# A nanobody on the helix and loop face of a thiol-disulfide oxidoreductase

## The starting complex

The target was a thiol-disulfide oxidoreductase from Alphaproteobacteria, possibly a single domain of a longer protein. The binder was a nanobody of 125 residues, and both chains are numbered sequentially from their first residue.

Target sequence: MTENNDTKTAVLYNASCPVCSYEINHYAQYSQNKALPIAFDDLNDSDKLAAWDIDPDTAARKLHVMKDGEVFAGIPAFIVLWQDMPRYRWLARLVGLPGVHWLACVVYDYVLAPLIYRWYMRRLRRGTA

Starting nanobody sequence: QVQLQESGGGLVQPGGSLRLSCAASGLTFSIKSDGWFRQAPGKEREFVAMIGRRTGYTDYADSVKGRFTISRDNGKNTVYLQMDSLKPEDTAVYYCAAAFRRSRYYYNENVYDSWGQGTQVTVSS

A model of the two together, with the target as the first chain:
């Protein structure tokens, strides 16, 4: 590993969850094509978890983004990620509006993230029971 | 401000064991992770191990995996490096380090904000 410490934005996502990874893989492709300094870490890769200092269950419940040594979860994490991608900065501004931000957080935290997590956990239990 | 003090170094025969300690004082709530580095004579300082303060996840350099164990005393702000099956190539000055920010590059010394003075470990053949 010869990379320097200039990359300050990283994304922790669940690559084993098709729903969880679908959008994030698109962002990873875009970032690679534009040579953006954004890293994408799979929470299932144990070599990556040490840097995040987050347990796997917490990591699987919501998207996490690290920027400048700080970790964000949920909609705040998406906003940080969108701000670093020129094509999606308008979306960060839109979702950052006070009314819109609150609604997005409520929908993501109380509806989308729990449903996706429960669906993912059921897949694991069915396959491993 | 965080101050770090290593202890526990010394002379040991090949195959022997040592346990290094690193006591942290000052604003220790600022510490996000702890690391150990070592520097052999004439060589650059290299990563040995790290431990995260929230979950206790660890990582090790390949050269020491399975032989060294990093751990932390929750109540005393002390980080330990248990070194087993020591080899002559492990001879170096060992430094503890503390990072105040999370980083994917914890193996790079530049991400650590506070350093101890170092303790000598010598493995004689």
């Amino acid at each position: 590993m010869t990379e320097n410490n200039d990359t300050k934005t990283a994304v922790l996502y669940n690559a084993s969850c098709p729903v969880c990874s679908y959008e994030i893989n698109h962002y990873a492709q875009y970032s690679q094509n534009k040579a953006l300094p954004i890293a994408f870490d799979d929470l299932n890769d144990s070599d990556k978890l040490a840097a995040w200092d987050i347990d796997p269950d917490t990591a699987a419940r919501k998207l996490h983004v690290m920027k400048d040594g700080e970790v964000f979860a949920g909609i705040p994490a998406f906003i940080v990620l969108w701000q670093d991608m020129p094509r999606y900065r308008w979306l960060a501004r839109l979702v950052g509006l006070p009314g819109v931000h609150w609604l997005a957080c409520v929908v993501y935290d109380y509806v989308l993230a729990p449903l996706i997590y429960r669906w993912y956990m059921r897949r694991l239990r069915r396959g491993t029971a | 401000q965080v101050q770090l003090q290593e202890s526990g170094g010394g002379l040991v025969q090949p195959g022997g064991s040592l346990r290094l300690s690193c006591a942290a004082s000052g604003l220790t709530f600022s510490i996000k992770s702890d690391g150990w580095f070592r520097q052999a004579p004439g060589k650059e300082r290299e990563f040995v191990a790290m431990i995260g303060r929230r979950t206790g996840y660890t990582d090790y350099a390949d050269s020491v995996k399975g032989r060294f164990t990093i751990s932390r005393d929750n109540g005393k702000n002390t980080v330990y490096l248990q070194m087993d099956s020591l080899k002559p190539e492990d001879t170096a000055v060992y430094y503890c380090a503390a990072a105040f920010r999370r980083s994917r590059y914890y193996y790079n010394e530049n991400v650590y904000d506070s350093w101890g003075q170092g303790t000598q470990v010598t493995v004689s053949s």

In the starting model, two of the nanobody's loops did most of the work. CDR2 lay against the target's loop at D53 to D55 and the end of the neighboring helix. There the backbones of R53, R54 and T55 all hydrogen-bonded to target D53, and the T55 side chain bonded to D53 as well. M50 and Y57 rested on the helix around A50. CDR3 reached across the adjacent strands: R102 lay against M66 and V71, while R104 sat near A10, A39 and A51 and formed a salt bridge with D41, despite having the like-charged K48 close by. Y105 touched N5 and T7, Y106 covered A50 and A51, and Y107 met M1.

Structures and effects on binding alike were computed, not measured at the bench. Each variant below is compared with the parent sequence, meaning the best-ranked design up to that point.

## The end of CDR3 and the tip of CDR2

The first variant carried Y107Q, in CDR3. Its predicted binding was on par with that of the parent sequence, which stayed as it was. The tyrosine had rested on target M1, whereas the glutamine kept no steady contact. The M1 contact probably contributed little to the computed binding.

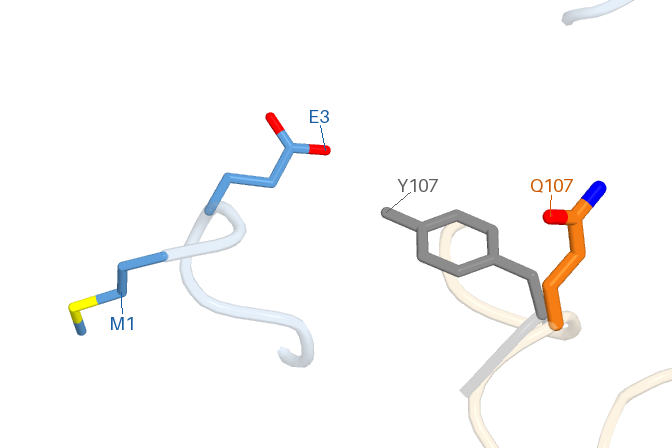
Close-up of Y107Q, with the old side chain in gray, the new one in orange and target residues M1 and E3 in blue. Dashes in these pictures mark polar contacts in a single prediction; a bond that most other predictions lack is treated as absent in the text.

The next variant combined G52R in CDR2 with Y105W in CDR3. What G52R/Y105W did to predicted binding was weaken it severely, and the pair was dropped. G52 had only grazed target D53, and Y105 had lain against N5 and T7. The model gave no reliable placement for the variant, so its new contacts cannot be read. Both replacements were larger than the originals, and crowding is a possible cause, but the pair does not show which change did the harm.

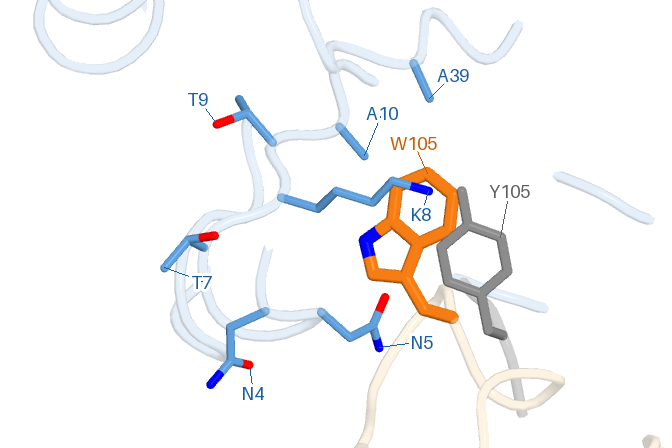
Close-up of Y105W, with target residues N4, N5, T7, K8, T9, A10 and A39.

N108E changed a CDR3 residue that had no steady partner on the target. For the nanobody carrying N108E, the predicted association with the target was on par with the parent sequence, which was kept. The glutamate made only a glancing contact with N5. A charge added where little touches the target would be expected to matter little.

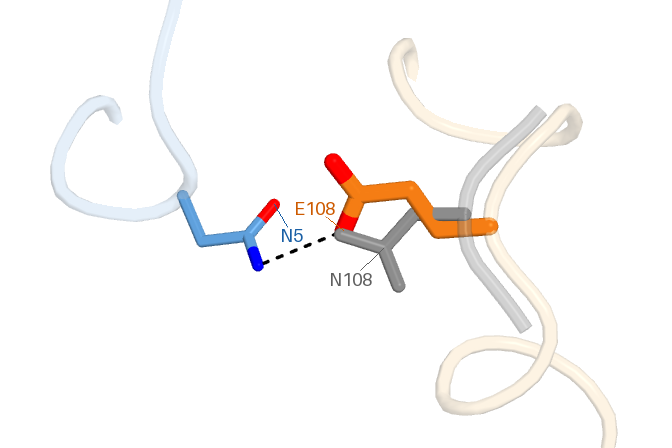
Close-up of N108E, with target residue N5.

G52M placed a long, nonpolar side chain at the CDR2 position that had grazed D53. As I read the predictions, G52M was a large loss for binding, and the parent sequence stayed in place. Again the modelled complex was too uncertain to supply new contacts. Glycine has no side chain, so the likeliest reason is that the methionine had too little room in a closely fitted loop.

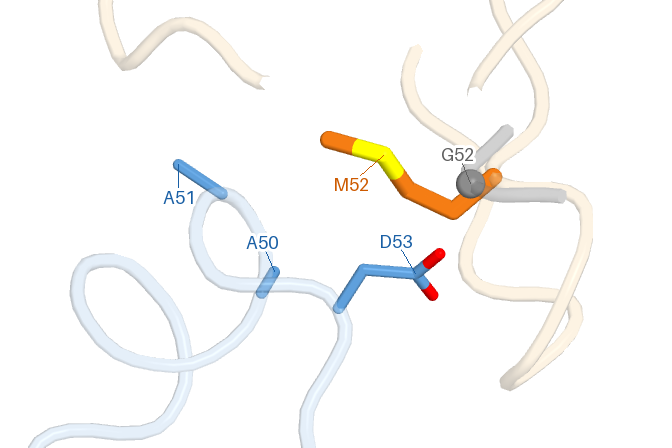
Close-up of G52M, with target residues A50, A51 and D53.

## The two arginines of CDR3

R102G/R104H altered both arginines in the middle of CDR3. Predicted binding after R102G/R104H was far worse than that of the parent sequence, and neither change was kept. R102 had covered M66 and V71, and R104 had paired with D41. Glycine offers no side chain to cover a nonpolar surface, and histidine is shorter than arginine and often uncharged. Either loss could be responsible, and with no dependable pose the two cannot be separated here.

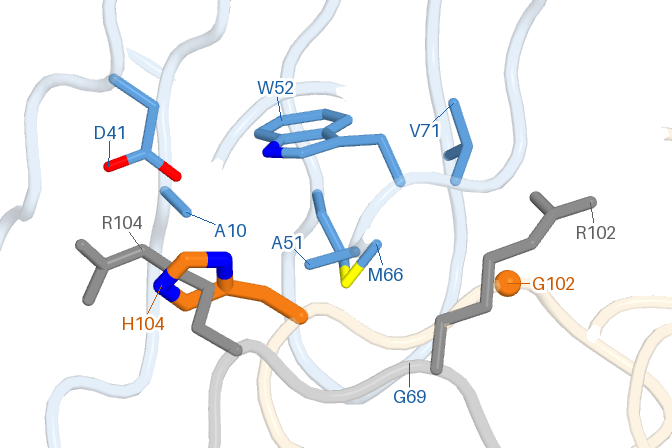
Close-up of R102G and R104H, with target residues A10, D41, A51, W52, M66, G69 and V71.

R102N tested the first of those positions alone. What R102N did to predicted binding was weaken it greatly, so R102 remained. The arginine's long carbon chain had lain against M66 and V71. Asparagine is shorter and polar, and it probably could not replace that cover, although the new arrangement was not modelled with confidence.

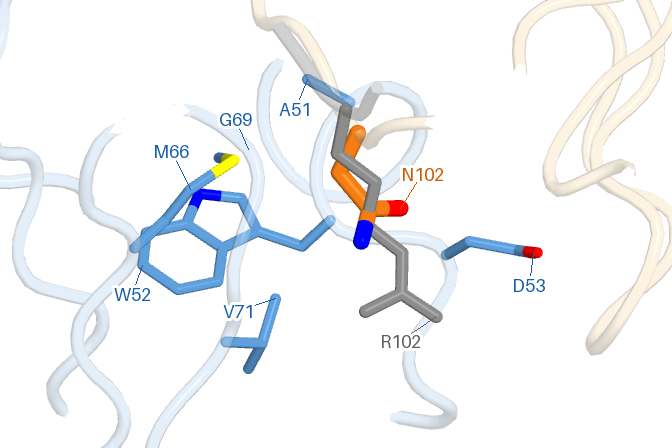
Close-up of R102N, with target residues A51, W52, D53, M66, G69 and V71.

## The CDR3 residues facing the N-terminal segment

Y107H returned to the residue resting on M1. For the nanobody carrying Y107H, the predicted association was on par with the parent sequence, which did not change. Histidine, like glutamine before it, held no steady contact with the target. Elsewhere R54 gained contact with D53 while Y57 lost its contact with P56. Two quite different side chains had now given up M1 at no clear predicted cost.

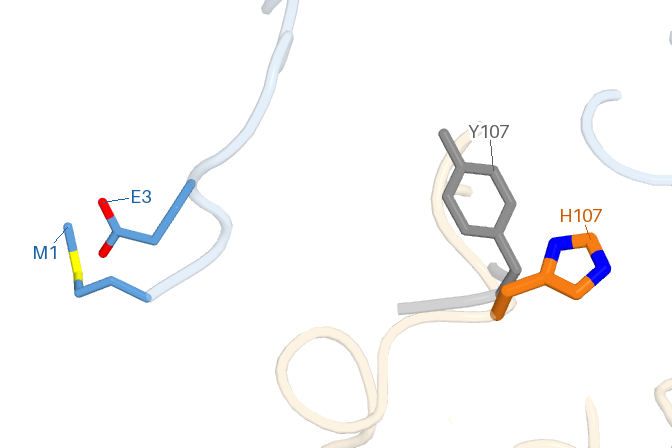
Close-up of Y107H, with target residues M1 and E3.

Y105N replaced the tyrosine lying against N5 and T7 with a small polar residue. As I read the predictions, Y105N was a gain for binding, and it was carried forward into the parent sequence. The contacts do not explain this: the asparagine had no steady partner in this model, and M50 also lost its firm contact with A50. All that can be said is that the tyrosine's contacts were not needed for good predicted binding.

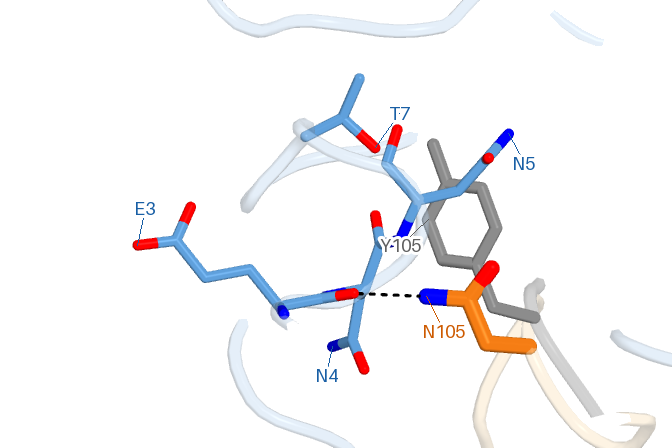
Close-up of Y105N, with target residues E3, N4, N5 and T7.

## Charge in CDR3 and fit in CDR2

R54Y/R104E was made on the parent sequence now containing N105. Predicted binding after R54Y/R104E was far worse than that of the parent, and both changes were discarded. R54 had bonded to D53 through its backbone, while R104 still held its salt bridge to D41 and touched A10 and A51. Glutamate would put a negative charge where D41 is already negative, a plausible source of repulsion. The contribution of R54Y remains unknown, and no trustworthy pose was available.

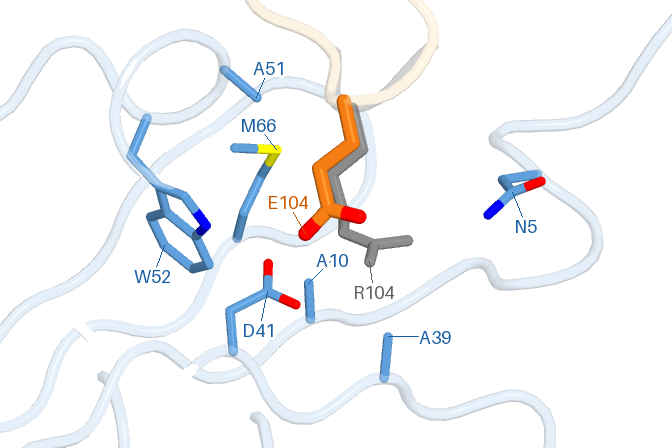
Close-up of R104E, with the variant laid onto the earlier design's pose and target residues N5, A10, A39, D41, A51, W52 and M66.

N108T made the CDR3 residue near the end of the loop smaller. What N108T did to predicted binding was leave it about as it was, and N108 was retained. Neither asparagine nor threonine had a steady contact with the target, which fits a position at the margin of the interface.

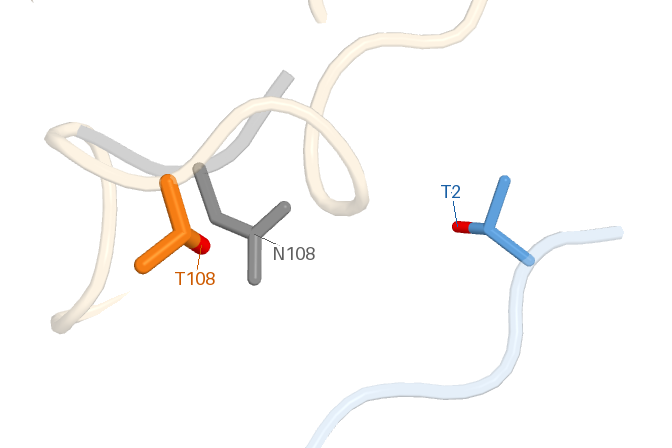
Close-up of N108T, with target residue T2.

R104L removed the positive charge facing D41 but kept a nonpolar side chain. For the nanobody carrying R104L, the predicted association was strongly disfavored relative to the parent sequence, and R104 stayed. Leucine can touch A10 and A51 in principle, but it cannot form a salt bridge with D41. That missing charge is the simplest explanation, though the pose itself was unreliable.

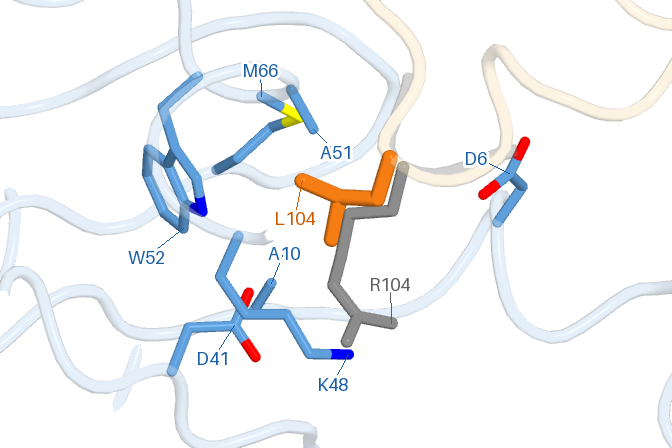
Close-up of R104L, with target residues D6, A10, D41, K48, A51, W52 and M66.

G52H placed an aromatic, polar ring at the CDR2 glycine. As I read the predictions, G52H was a large loss for binding in this setting, and the glycine was kept. No new contacts could be read with confidence. As with methionine, the added bulk may have been hard to fit beside D53.

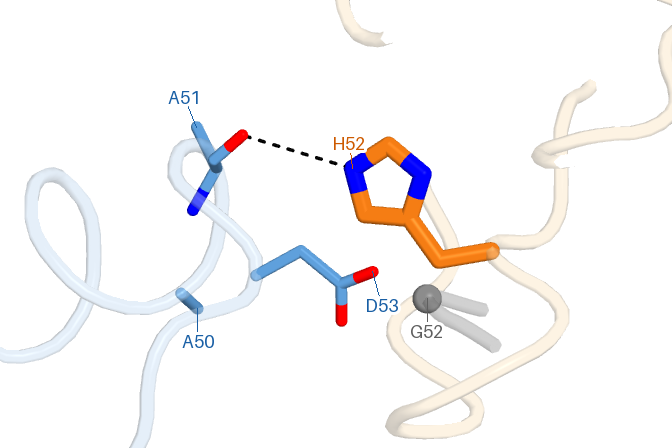
Close-up of G52H, with target residues A50, A51 and D53.

M50V/N108Q joined a CDR2 change to one in CDR3. Predicted binding after M50V/N108Q was far worse than that of the parent sequence, which was left alone. M50 only grazed A50 by this stage, and N108 had no steady partner. Glutamate and threonine had both been tolerated at position 108, so suspicion falls on the shorter valine at 50. Neither change was tested separately, however, and the model did not settle the pose.

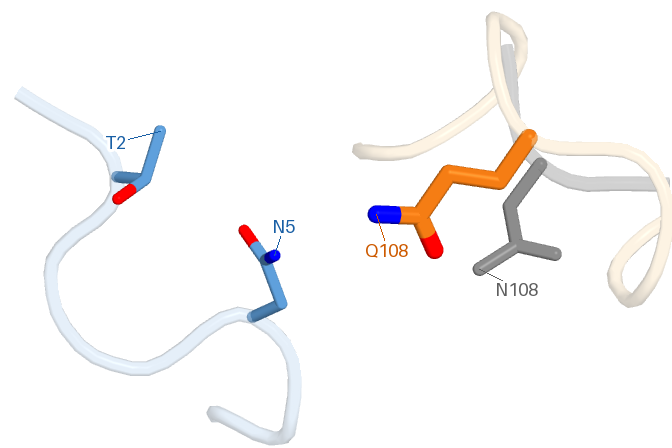
Close-up of N108Q, with target residues T2 and N5.

## The surface from D53 to G69

R102Y exchanged the arginine over M66 and V71 for an aromatic residue. What R102Y did to predicted binding was strengthen it, and Y102 joined the parent sequence. The tyrosine kept contact with M66 and V71 and added D53 and G69, with a backbone-to-backbone hydrogen bond to G69. A broad aromatic ring suits this largely nonpolar patch, which probably explains why tyrosine fared well where asparagine had not.

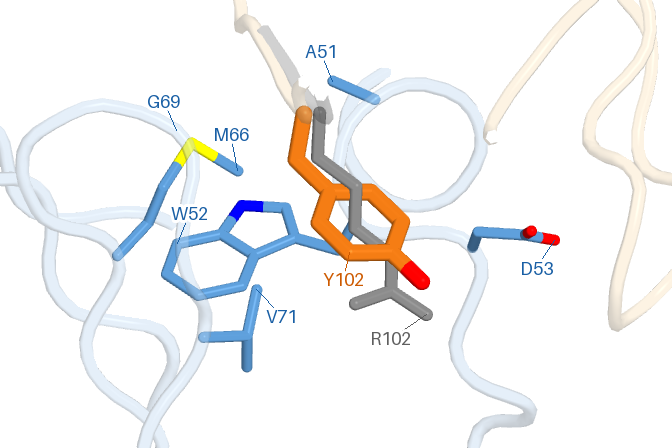
Close-up of R102Y, with target residues A51, W52, D53, M66, G69 and V71.

G52H/Y57R brought histidine back to position 52, now with arginine at 57 and tyrosine at 102. For the nanobody carrying G52H/Y57R, the predicted association was favored over the parent sequence, and both changes were carried forward. The H52 side chain hydrogen-bonded to the backbone of A50 and A51 and lay against W52 and D53. Y57 had touched L49, A50 and D55; R57 kept L49 and bonded through its side chain to the backbone of I54. D59 gained contact with A50 and Y102 a hydrogen bond to D53, while R53 lost its backbone bond to D53. The new polar contacts probably helped, but Y57R was never tried alone. Whether it or Y102 made room for H52 remains open.

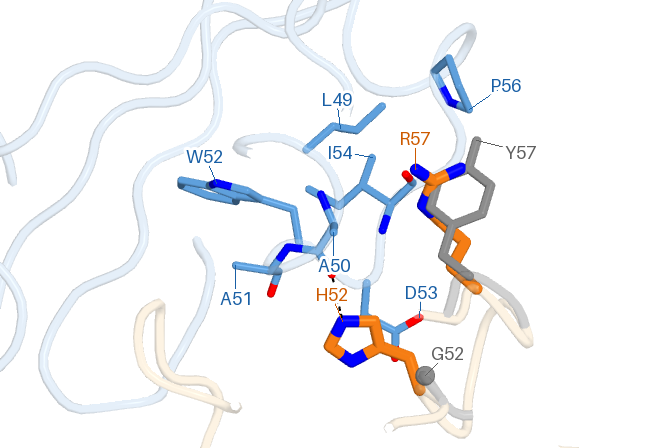
Close-up of G52H and Y57R, with target residues L49, A50, A51, W52, D53, I54 and P56.

T55N altered the CDR2 residue most closely engaged with D53. As I read the predictions, T55N was a plain loss for binding, and T55 was kept. The asparagine side chain bonded to the backbone of W52 and I54, but the threonine side chain's bond to D53 was gone. R54 also lost its side-chain bond to the D53 backbone, and H52 its contact with W52. R57 and R104 gained contacts, so the tally alone does not settle the matter; losing the established grip on D53 is a reasonable inference.

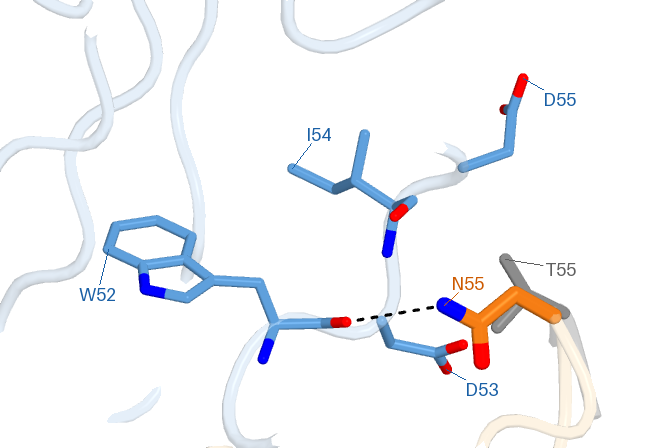
Close-up of T55N, with target residues W52, D53, I54 and D55.

## The final complex

The best-ranked design was therefore the parent sequence with Y105N, R102Y, G52H and Y57R. Its predicted binding was far better than that of the starting nanobody.

Final nanobody sequence: QVQLQESGGGLVQPGGSLRLSCAASGLTFSIKSDGWFRQAPGKEREFVAMIHRRTGRTDYADSVKGRFTISRDNGKNTVYLQMDSLKPEDTAVYYCAAAFRYSRNYYNENVYDSWGQGTQVTVSS

In its confident model, N105 also hydrogen-bonded to N5, a contact absent when Y105N was first introduced.

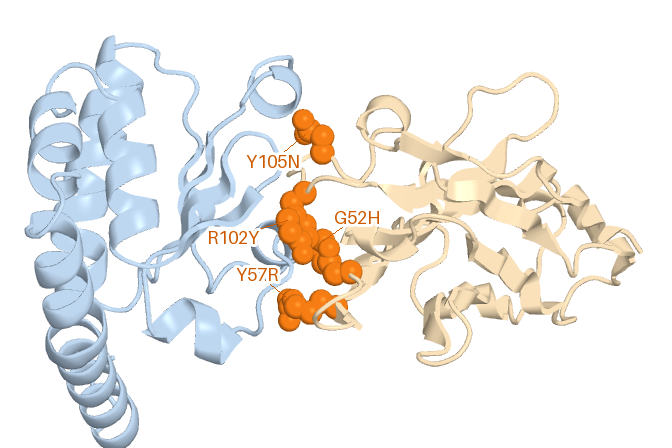
The whole final complex, with the target in pale blue, the binder in pale orange and the side chains that differ from the start as orange spheres.

## What this target wants from a binder

The predictions favored a CDR2 that holds the D53 loop closely. Position 55 was best served by threonine, which bonds to D53 through both backbone and side chain; asparagine was worse. Position 52 needed care: methionine and histidine alone were strongly disfavored, yet histidine was accepted alongside R57 and Y102. Arginine at 57 could reach the I54 backbone, though its separate value is unproven. Shortening M50 is best avoided, with the caution that valine was tested only in a pair.

In CDR3, position 102 called for a side chain that covers M66 and V71. Tyrosine did this better than arginine, and asparagine did it poorly. Position 104 called for a positive charge facing D41: leucine was strongly disfavored, and glutamate and histidine fared badly in pairs. At 105, asparagine was favored over tyrosine, while tryptophan remains unresolved. Positions 107 and 108 tolerated the single changes tried, so they appear to offer freedom more than binding strength. Overall, the predictions favored an aromatic residue over the M66 and V71 patch, a positive charge at D41 and a close polar fit around D53, and they warned against adding bulk at position 52 without compatible neighbors.